Side-chain substitutions in a minibinder against PerR

The binder covered a surface of helices and loops on PerR, the peroxide-responsive transcriptional repressor of Bacillales. This surface comprised a largely hydrophobic patch, a stretch bearing two arginines, and a loop presenting phenylalanine, proline and asparagine.

Target sequence: MAAQLEQALAKLKTTGVRMTPQRHAILSFLLDSMTHPTADDIYKSLESKFPNMSVATVYNNLKVFIESGLVRELTYGDSSSRFDADMTDHYHAVCEACGKISDFEYPPLPDVEGTAARQTGFQVRGYRLEVYGVCPDCTGITKH

Starting binder, 74 residues: SPYPLSPKDQAEIALDNYPDAEAIADEIGEIMRENPEYADDILAMLISIRDAGYYPDEEGRELIEEVIRRLQGR

Backbone model:
Amino acid sequence: MAAQLEQALAKLKTTGVRMTPQRHAILSFLLDSMTHPTADDIYKSLESKFPNMSVATVYNNLKVFIESGLVRELTYGDSSSRFDADMTDHYHAVCEACGKISDFEYPPLPDVEGTAARQTGFQVRGYRLEVYGVCPDCTGITKH
Amino acid sequence: SPYPLSPKDQAEIALDNYPDAEAIADEIGEIMRENPEYADDILAMLISIRDAGYYPDEEGRELIEEVIRRLQGR
């Protein structure tokens, strides 16, 4: 946890993004989170510590983290976006029926970046992977 | 963005993203002049940020202090 935060702070510094007390708190909350909170969830958790911070500026800071490669925005249907700062190699499965987002682990896919670079000529900087389907609760299959 | 930005939000974004204290103070000063009803709230917000208990580096503390100084000296 502390090592993840230090790693994230170092990455922000290399991208030229200024670290503020609010950005530190948002990122720390996300790294401690066992869930995928919305901007409103983050705002409510921090409002006593930062009474002058609005949900709008929480959202704006989350977009900065997304552009820096530290946070993923998870969207499904017309639900509010959820955010994930777990920088370990893991991926997301999204339930198309209820919007549940589950983590799963899978090795990196290095050929994707190389193939994209060869075919497009891009200086490829990364990729995102999400799978979509129906979760066990929505199919009526419950794991114990 | 699903969240409209108030003048106070715009000032916080300027603080976070503009390159130096002069540019930040110029932008926040303009926001305050265009929105005089928010001027006290904006200054209170900046003071609250200055007085927050954690700064990852001293450069951030020095920056907000200089911005406040410039805005109060106008």
């Amino acid at each position: 946890m502390a090592a993840q935060l230090e790693q994230a702070l170092a990455k922000l510094k290399t991208t030229g993004v200024r670290m503020t007390p609010q950005r530190h708190a948002i990122l720390s909350f996300l790294l401690d989170s066992m869930t995928h909170p919305t901007a409103d969830d983050i705002y409510k958790s921090l409002e006593s510590k930062f009474p002058n911070m609005s949900v709008a500026t929480v959202y704006n800071n989350l977009k900065v983290f997304i552009e820096s490669g530290l946070v993923r925005e998870l969207t499904y249907g017309d639900s509010s976006s959820r955010f994930d700062a777990d920088m370990t190699d893991h991926y997301h499965a999204v339930c198309e029926a209820c919007g549940k987002i589950s983590d799963f682990e899978y090795p990196p896919l290095p050929d994707v970046e190389g193939t994209a670079a060869r075919q497009t000529g891009f200086q490829v900087r990364g990729y995102r992977l999400e799978v979509y389907g129906v979760c066990p609760d929505c199919t009526g299959i419950t794991k114990h | 963005s699903p969240y409209p930005l108030s003048p106070k939000d715009q000032a916080e974004i300027a603080l976070d993203n503009y390159p130096d204290a002069e540019a930040i103070a110029d932008e926040i000063g303009e926001i305050m002049r265009e929105n005089p009803e928010y001027a006290d709230d904006i200054l209170a917000m900046l003071i609250s940020i200055r007085d927050a208990g954690y700064y990852p580096d001293e450069e951030g503390r020095e920056l907000i202090e200089e911005v406040i100084r410039r805005l109060q000296g106008r």

All structures and binding effects described here were predicted by computation, not measured at the bench. Each mutant was made from the running best, initially the starting binder, and compared with it.

The first mutant combined p.Asp9His and p.Pro56Val. Binder Asp9, in helix 1, hydrogen-bonded to target Ser54 and touched Thr57; the binder's loop residue Pro56 had no steady partner. Against the target, the pair made for a far worse predicted binder. No reliable pose emerged. Losing the aspartate's hydrogen bond was a plausible cause, though neither substitution was isolated.

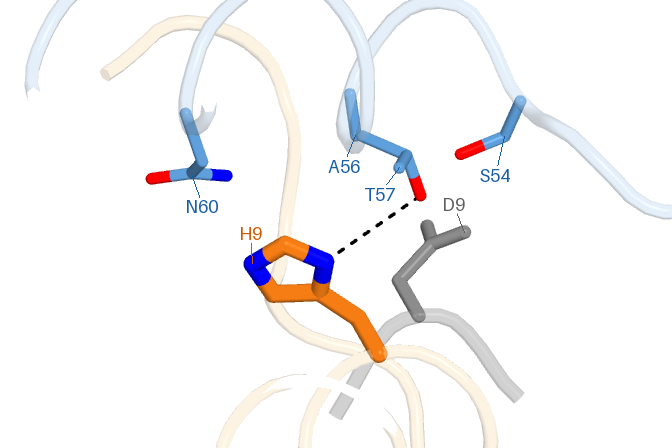
The p.Asp9His site, with the old side chain gray, the new one orange, and target Ser54, Ala56, Thr57 and Asn60 blue. Throughout, dashed lines are the polar contacts of just the one model drawn; only those that persist from model to model count as bonds in the text.

In p.Glu12Tyr, the replaced helix 1 glutamate had rested against target Thr57. Engagement was predicted to be preserved. The tyrosine reached target Gln22, Asn52, Met53 and Thr57, but this wider coverage brought no clear advantage, and it was not kept.

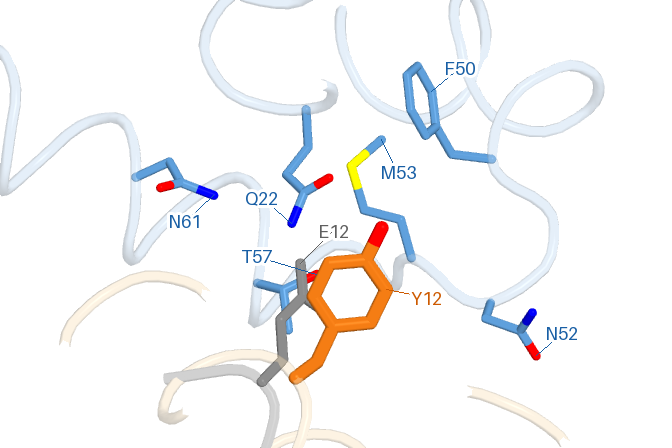
The p.Glu12Tyr site with target Gln22, Asn52, Met53 and Thr57.

Next came p.Ile13Met with p.Tyr54Gly. The helix 1 isoleucine lay against target Asn60, and the loop tyrosine grazed target Pro21. With both in place, predicted binding fell. Methionine touched target Thr57 and Asn60, while glycine made no lasting contact and may have loosened its loop; either could have been responsible.

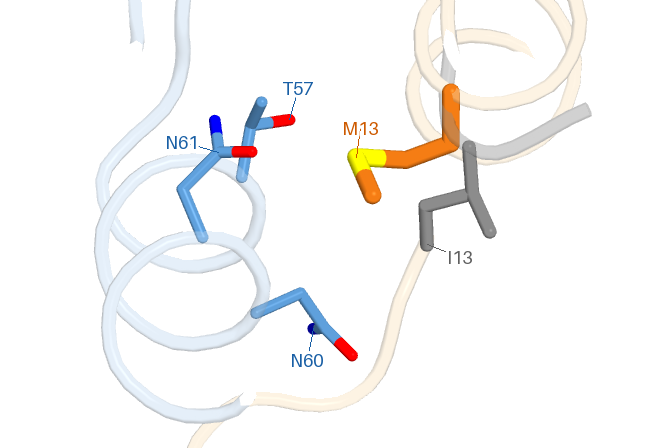
The p.Ile13Met site with target Thr57, Asn60 and Asn61.

The loop substitutions p.Leu5Gln and p.Pro56Asn replaced a leucine touching target Ala56 and a proline without a partner. According to the prediction, the binder became no better or worse at holding the target. Glutamine only brushed Ala56, but binder Glu12 gained a hydrogen bond to the backbone of target Met53, perhaps compensating.

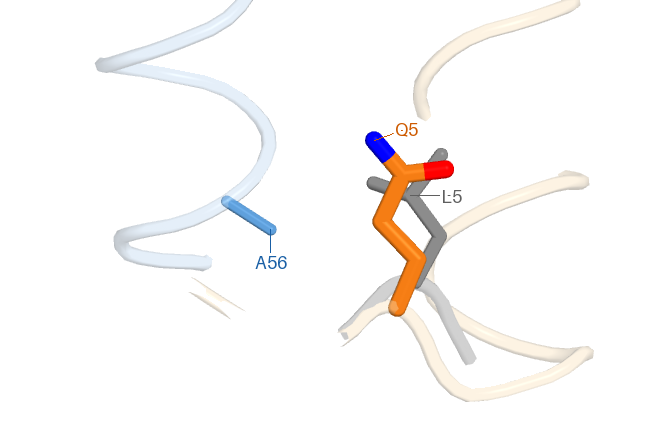
The p.Leu5Gln site with target Ala56.

The p.Asp16Asn mutant neutralized a helix 1 residue that made a backbone hydrogen bond with target Arg18 and leaned on Arg23. Computed binding strength seemed level with the running best. Asparagine kept those contacts and added a backbone bond with Arg23, suggesting that the negative charge was dispensable.

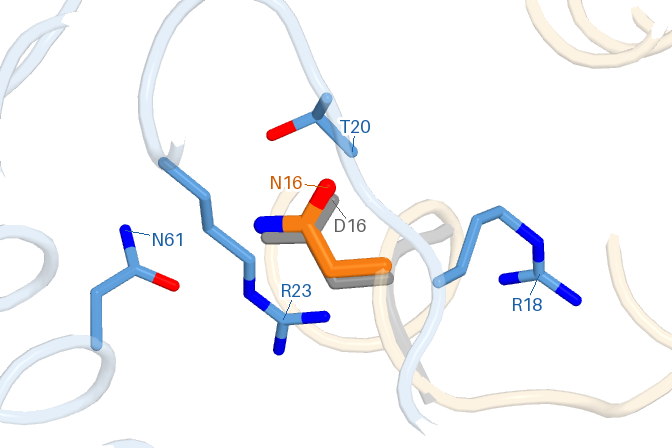
The p.Asp16Asn site with target Arg18, Thr20 and Arg23.

In helix 3, p.Ala44Leu enlarged a residue lacking steady target contact. It made for an essentially unchanged binder in the prediction. Leucine only skimmed target Asn52, probably too distant to bury much surface.

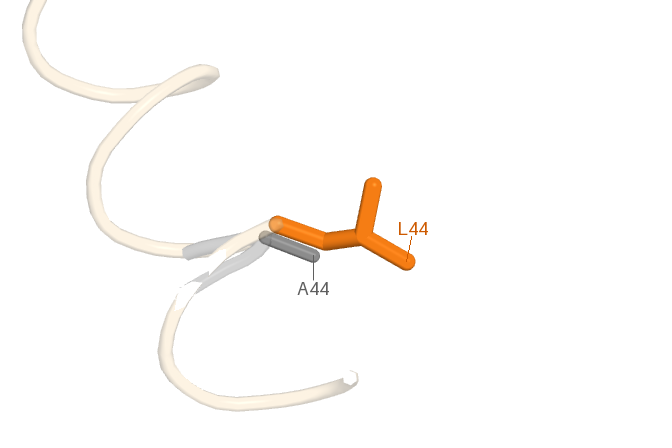
The p.Ala44Leu site, with no target residue near enough to draw.

The p.Tyr3Phe mutant removed the hydroxyl from a loop tyrosine nestled against target Ala39, Val55, Ala56 and Tyr59. Engagement was predicted to be impaired, and the binder could not be placed with confidence. The hydroxyl apparently mattered, although the contacts did not show why.

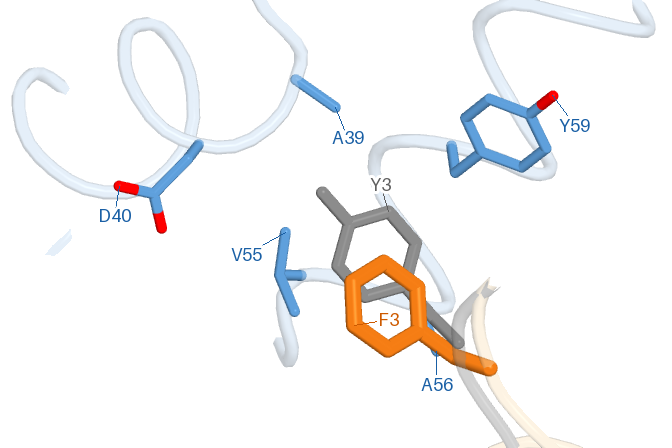
The p.Tyr3Phe site with target Ala39, Asp40, Val55, Ala56 and Tyr59.

Together, p.Ser1Tyr and p.Lys8Tyr altered the binder's first residue and a helix 1 residue, which grazed target Tyr59 and Asn52, respectively. With these in place, modelled binding fell. No dependable pose remained to show whether either bulky ring interfered.

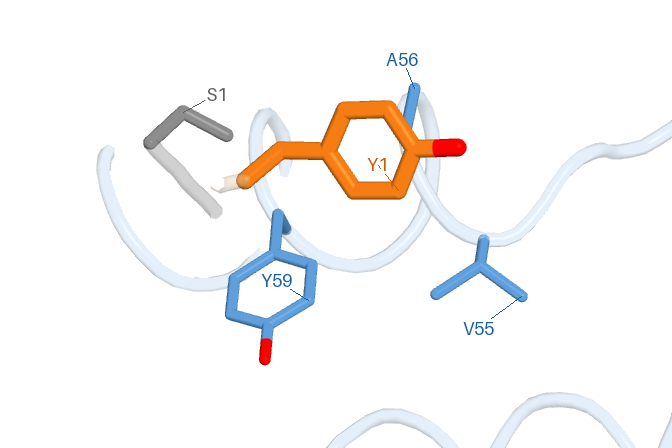
The p.Ser1Tyr site with target Val55, Ala56 and Tyr59.

The p.Pro2Gln mutant replaced a loop proline lying against target Tyr59. According to the prediction, it made the binder worse at holding the target. The pose was uncertain, leaving the cause unresolved.

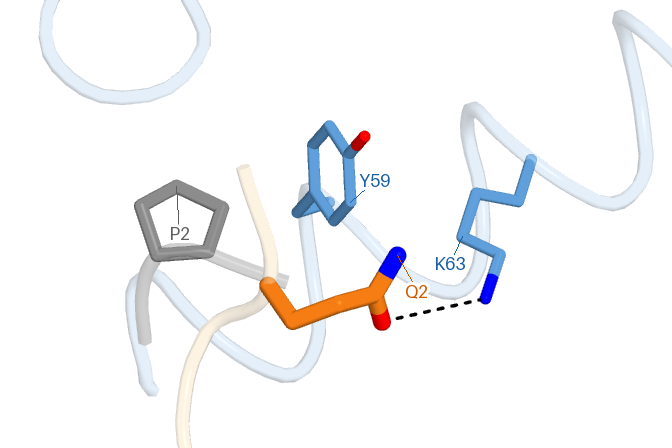
The p.Pro2Gln site with target Tyr59 and Lys63.

Still on the starting binder, p.Asp16Ser and p.Tyr54Glu replaced the aspartate beside target Arg18 and Arg23 and the tyrosine grazing target Pro21. Predicted binding strength was far higher, and this mutant became the running best. Glutamate lay against target Phe50 and Pro51 and hydrogen-bonded to both the backbone and side chain of Asn52. Serine made a backbone bond with target Arg23. Binder Ile13, Ile49 and Pro56 gained contacts with target Thr57, Asn52 and Pro21, respectively, while binder Leu63 left target Arg18. A carboxylate readily accepts hydrogen bonds from amides, so it plausibly anchored the target loop, although the two substitutions shared the credit.

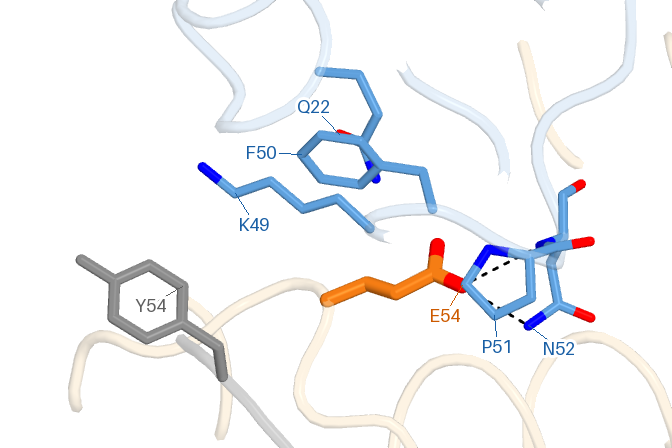
The p.Tyr54Glu site, with the old binder laid onto the new pose, beside target Phe50, Pro51 and Asn52.

On this background, p.Glu12Tyr was tried again, replacing a glutamate that now both touched and hydrogen-bonded to target Thr57. It made for a better predicted binder and was carried forward. Tyrosine covered target Gln22, Asn52, Met53 and Thr57 as before, but also hydrogen-bonded to Gln22. Binder Ala52 gained contact with target Pro51, and binder Tyr55 with target Gln22. The preceding substitutions had probably positioned the ring more favorably, illustrating how a neutral change can become useful in another context.

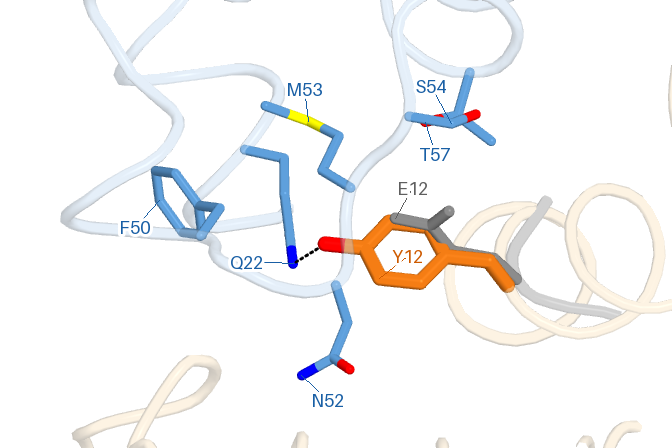
The p.Glu12Tyr site with target Gln22, Asn52, Met53 and Thr57.

In helix 3, p.Ala44Glu and p.Ser48Arg replaced an alanine without a partner and a serine hydrogen-bonded to target Asn52. Engagement was expected to be preserved. Arginine kept that bond, glutamate found no steady contact, and binder Met45 lost touch with Asn52. The new charges seemingly added little and were not kept.

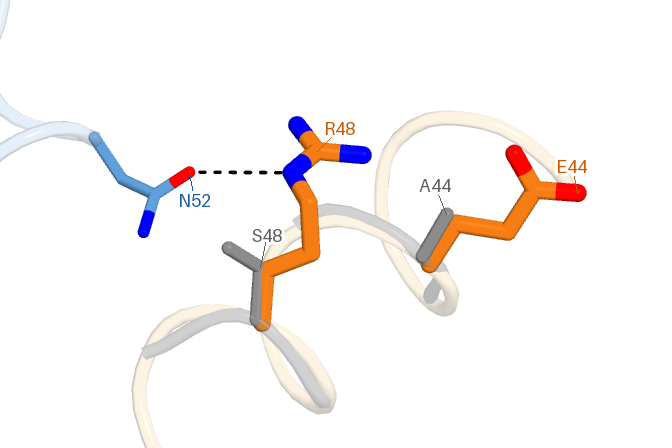
The p.Ser48Arg and p.Ala44Glu sites with target Asn52.

The next mutant paired p.Tyr12Asn with p.Ser16Asp, replacing the ring spanning target Gln22, Asn52, Met53 and Thr57 and the serine bonded to target Arg23. With these in place, predicted binding fell sharply. Asparagine hydrogen-bonded to target Gln22 and the Asn52 backbone but packed only against Thr57, while aspartate added a bond to target Thr20. Extra hydrogen bonds may have failed to repay the lost aromatic packing or the cost of stripping water from aspartate.

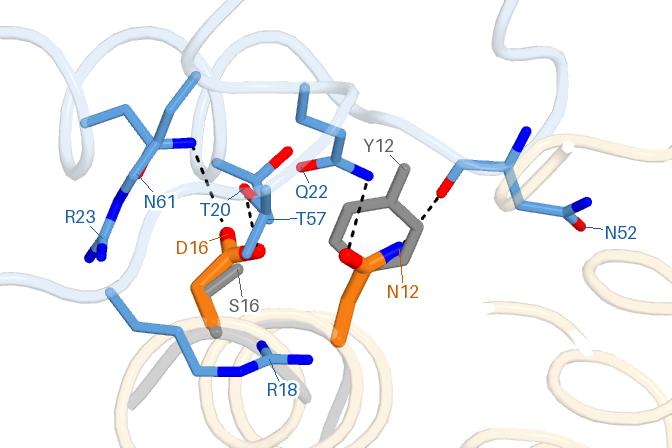
The p.Tyr12Asn and p.Ser16Asp sites with target Thr20, Gln22, Arg23, Asn52 and Thr57.

Alone, p.Ser16Trp replaced the same serine, with its backbone bond to target Arg23. According to the prediction, it made the binder worse at holding the target. Tryptophan lay against target Arg18 and Thr20, but the Arg23 bond vanished, and binder Glu54 lost its hold on target Pro51 and the Asn52 backbone. The large ring probably shifted the binder away from that loop.

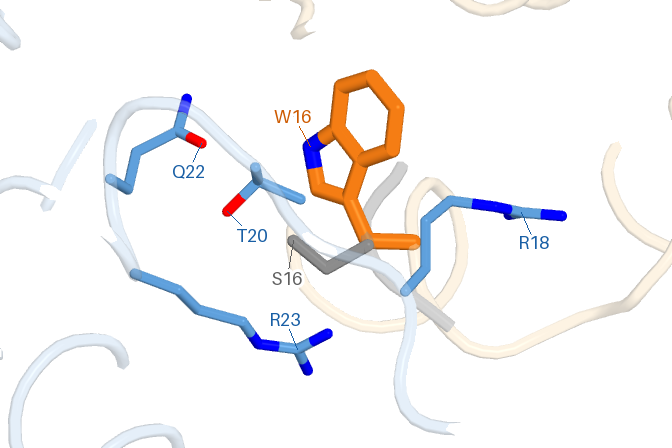
The p.Ser16Trp site with target Arg18, Thr20 and Arg23.

The loop substitutions p.Tyr18Gln and p.Glu54Gln replaced a tyrosine brushing target Arg18 and the glutamate engaging target Phe50, Pro51 and Asn52. Computed binding strength seemed far lower than for the running best. Binder Gln18 made a backbone bond with target Arg18, but binder Gln54 retained only the Phe50 contact. A neutral amide accepts hydrogen bonds less strongly than a carboxylate, a likely explanation, though position 18 could have contributed.

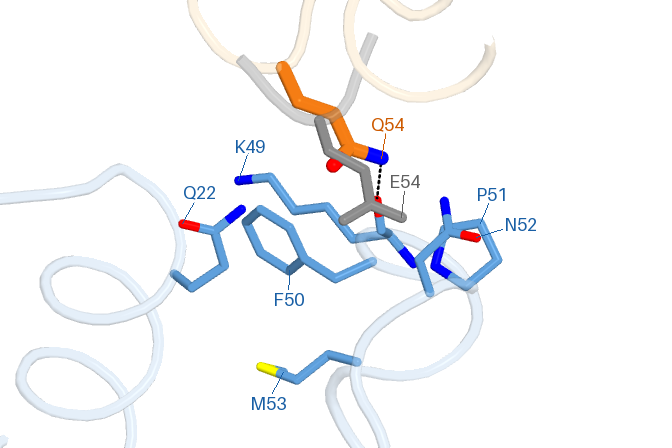
The p.Glu54Gln site with target Phe50, Pro51 and Asn52.

Another mutant joined p.Ile24Val, at a helix 2 position without steady target contact, to p.Glu54Gly, at the glutamate bonded to target Asn52. The pair made for a far worse predicted binder. Valine made no steady contact, glycine merely grazed target Pro21, and binder Ser16, Ile49 and Ala52 lost contacts. This again implicated the glutamate, without excluding altered packing within the binder.

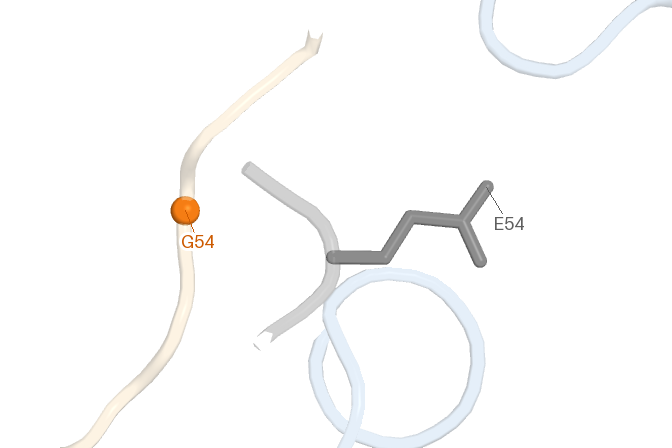
The p.Glu54Gly site, with the old binder laid onto the new pose and no target residue near enough to draw.

With p.Pro2Lys, the proline against target Tyr59 was replaced again. Engagement was predicted to be preserved, and the running best stood. Lysine made no steady contact, so the proline's packing seemed dispensable here. The contacts did not explain why glutamine had fared worse on the starting binder.

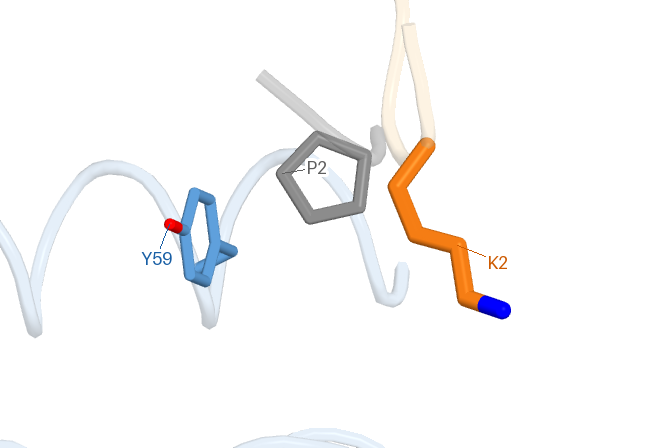
The p.Pro2Lys site with target Tyr59.

The p.Tyr3Ile mutant removed the ring covering target Ala39, Val55, Ala56 and Tyr59. With it in place, modelled binding fell. Isoleucine reached only Ala56 and Tyr59, and binder Pro2 and Ser16 lost contacts. Taken with the phenylalanine result, this suggested that the site needed tyrosine's full reach, beyond hydrophobicity alone.

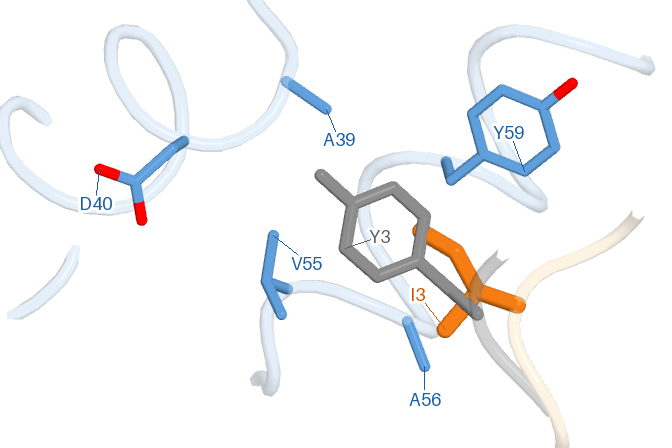
The p.Tyr3Ile site with target Ala39, Val55, Ala56 and Tyr59.

The best design overall carried p.Glu12Tyr, p.Asp16Ser and p.Tyr54Glu, and was predicted to bind far better than the starting binder.

Final sequence: SPYPLSPKDQAYIALSNYPDAEAIADEIGEIMRENPEYADDILAMLISIRDAGEYPDEEGRELIEEVIRRLQGR

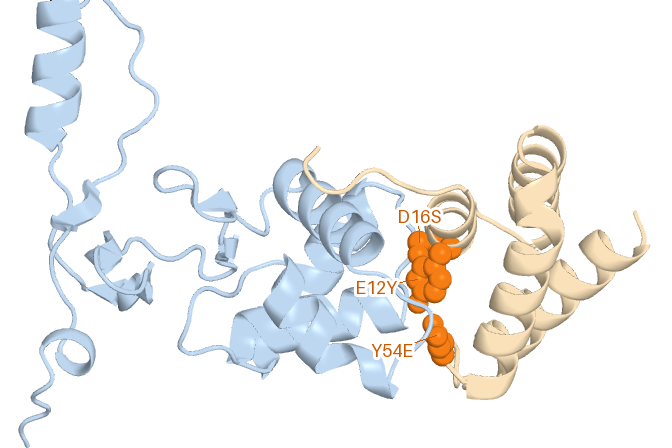
The final complex, with the target pale blue, the binder pale orange, and side chains differing from the start as orange spheres.

The predictions favored a binder with glutamate at position 54 to grip the target's Phe50–Asn52 loop, together with a small serine at 16 beside target Arg23. Given that pair, they favored tyrosine at 12, bridging target Gln22 and the same loop. They also favored keeping tyrosine at 3 on the hydrophobic patch and, less certainly, aspartate at 9 opposite target Ser54. Binder position 44 tolerated change without benefit. The changes to avoid were tryptophan at 16, phenylalanine or isoleucine at 3 and, on the evidence of paired substitutions only, glutamine or glycine at 54, histidine at 9, and asparagine at 12 combined with aspartate at 16.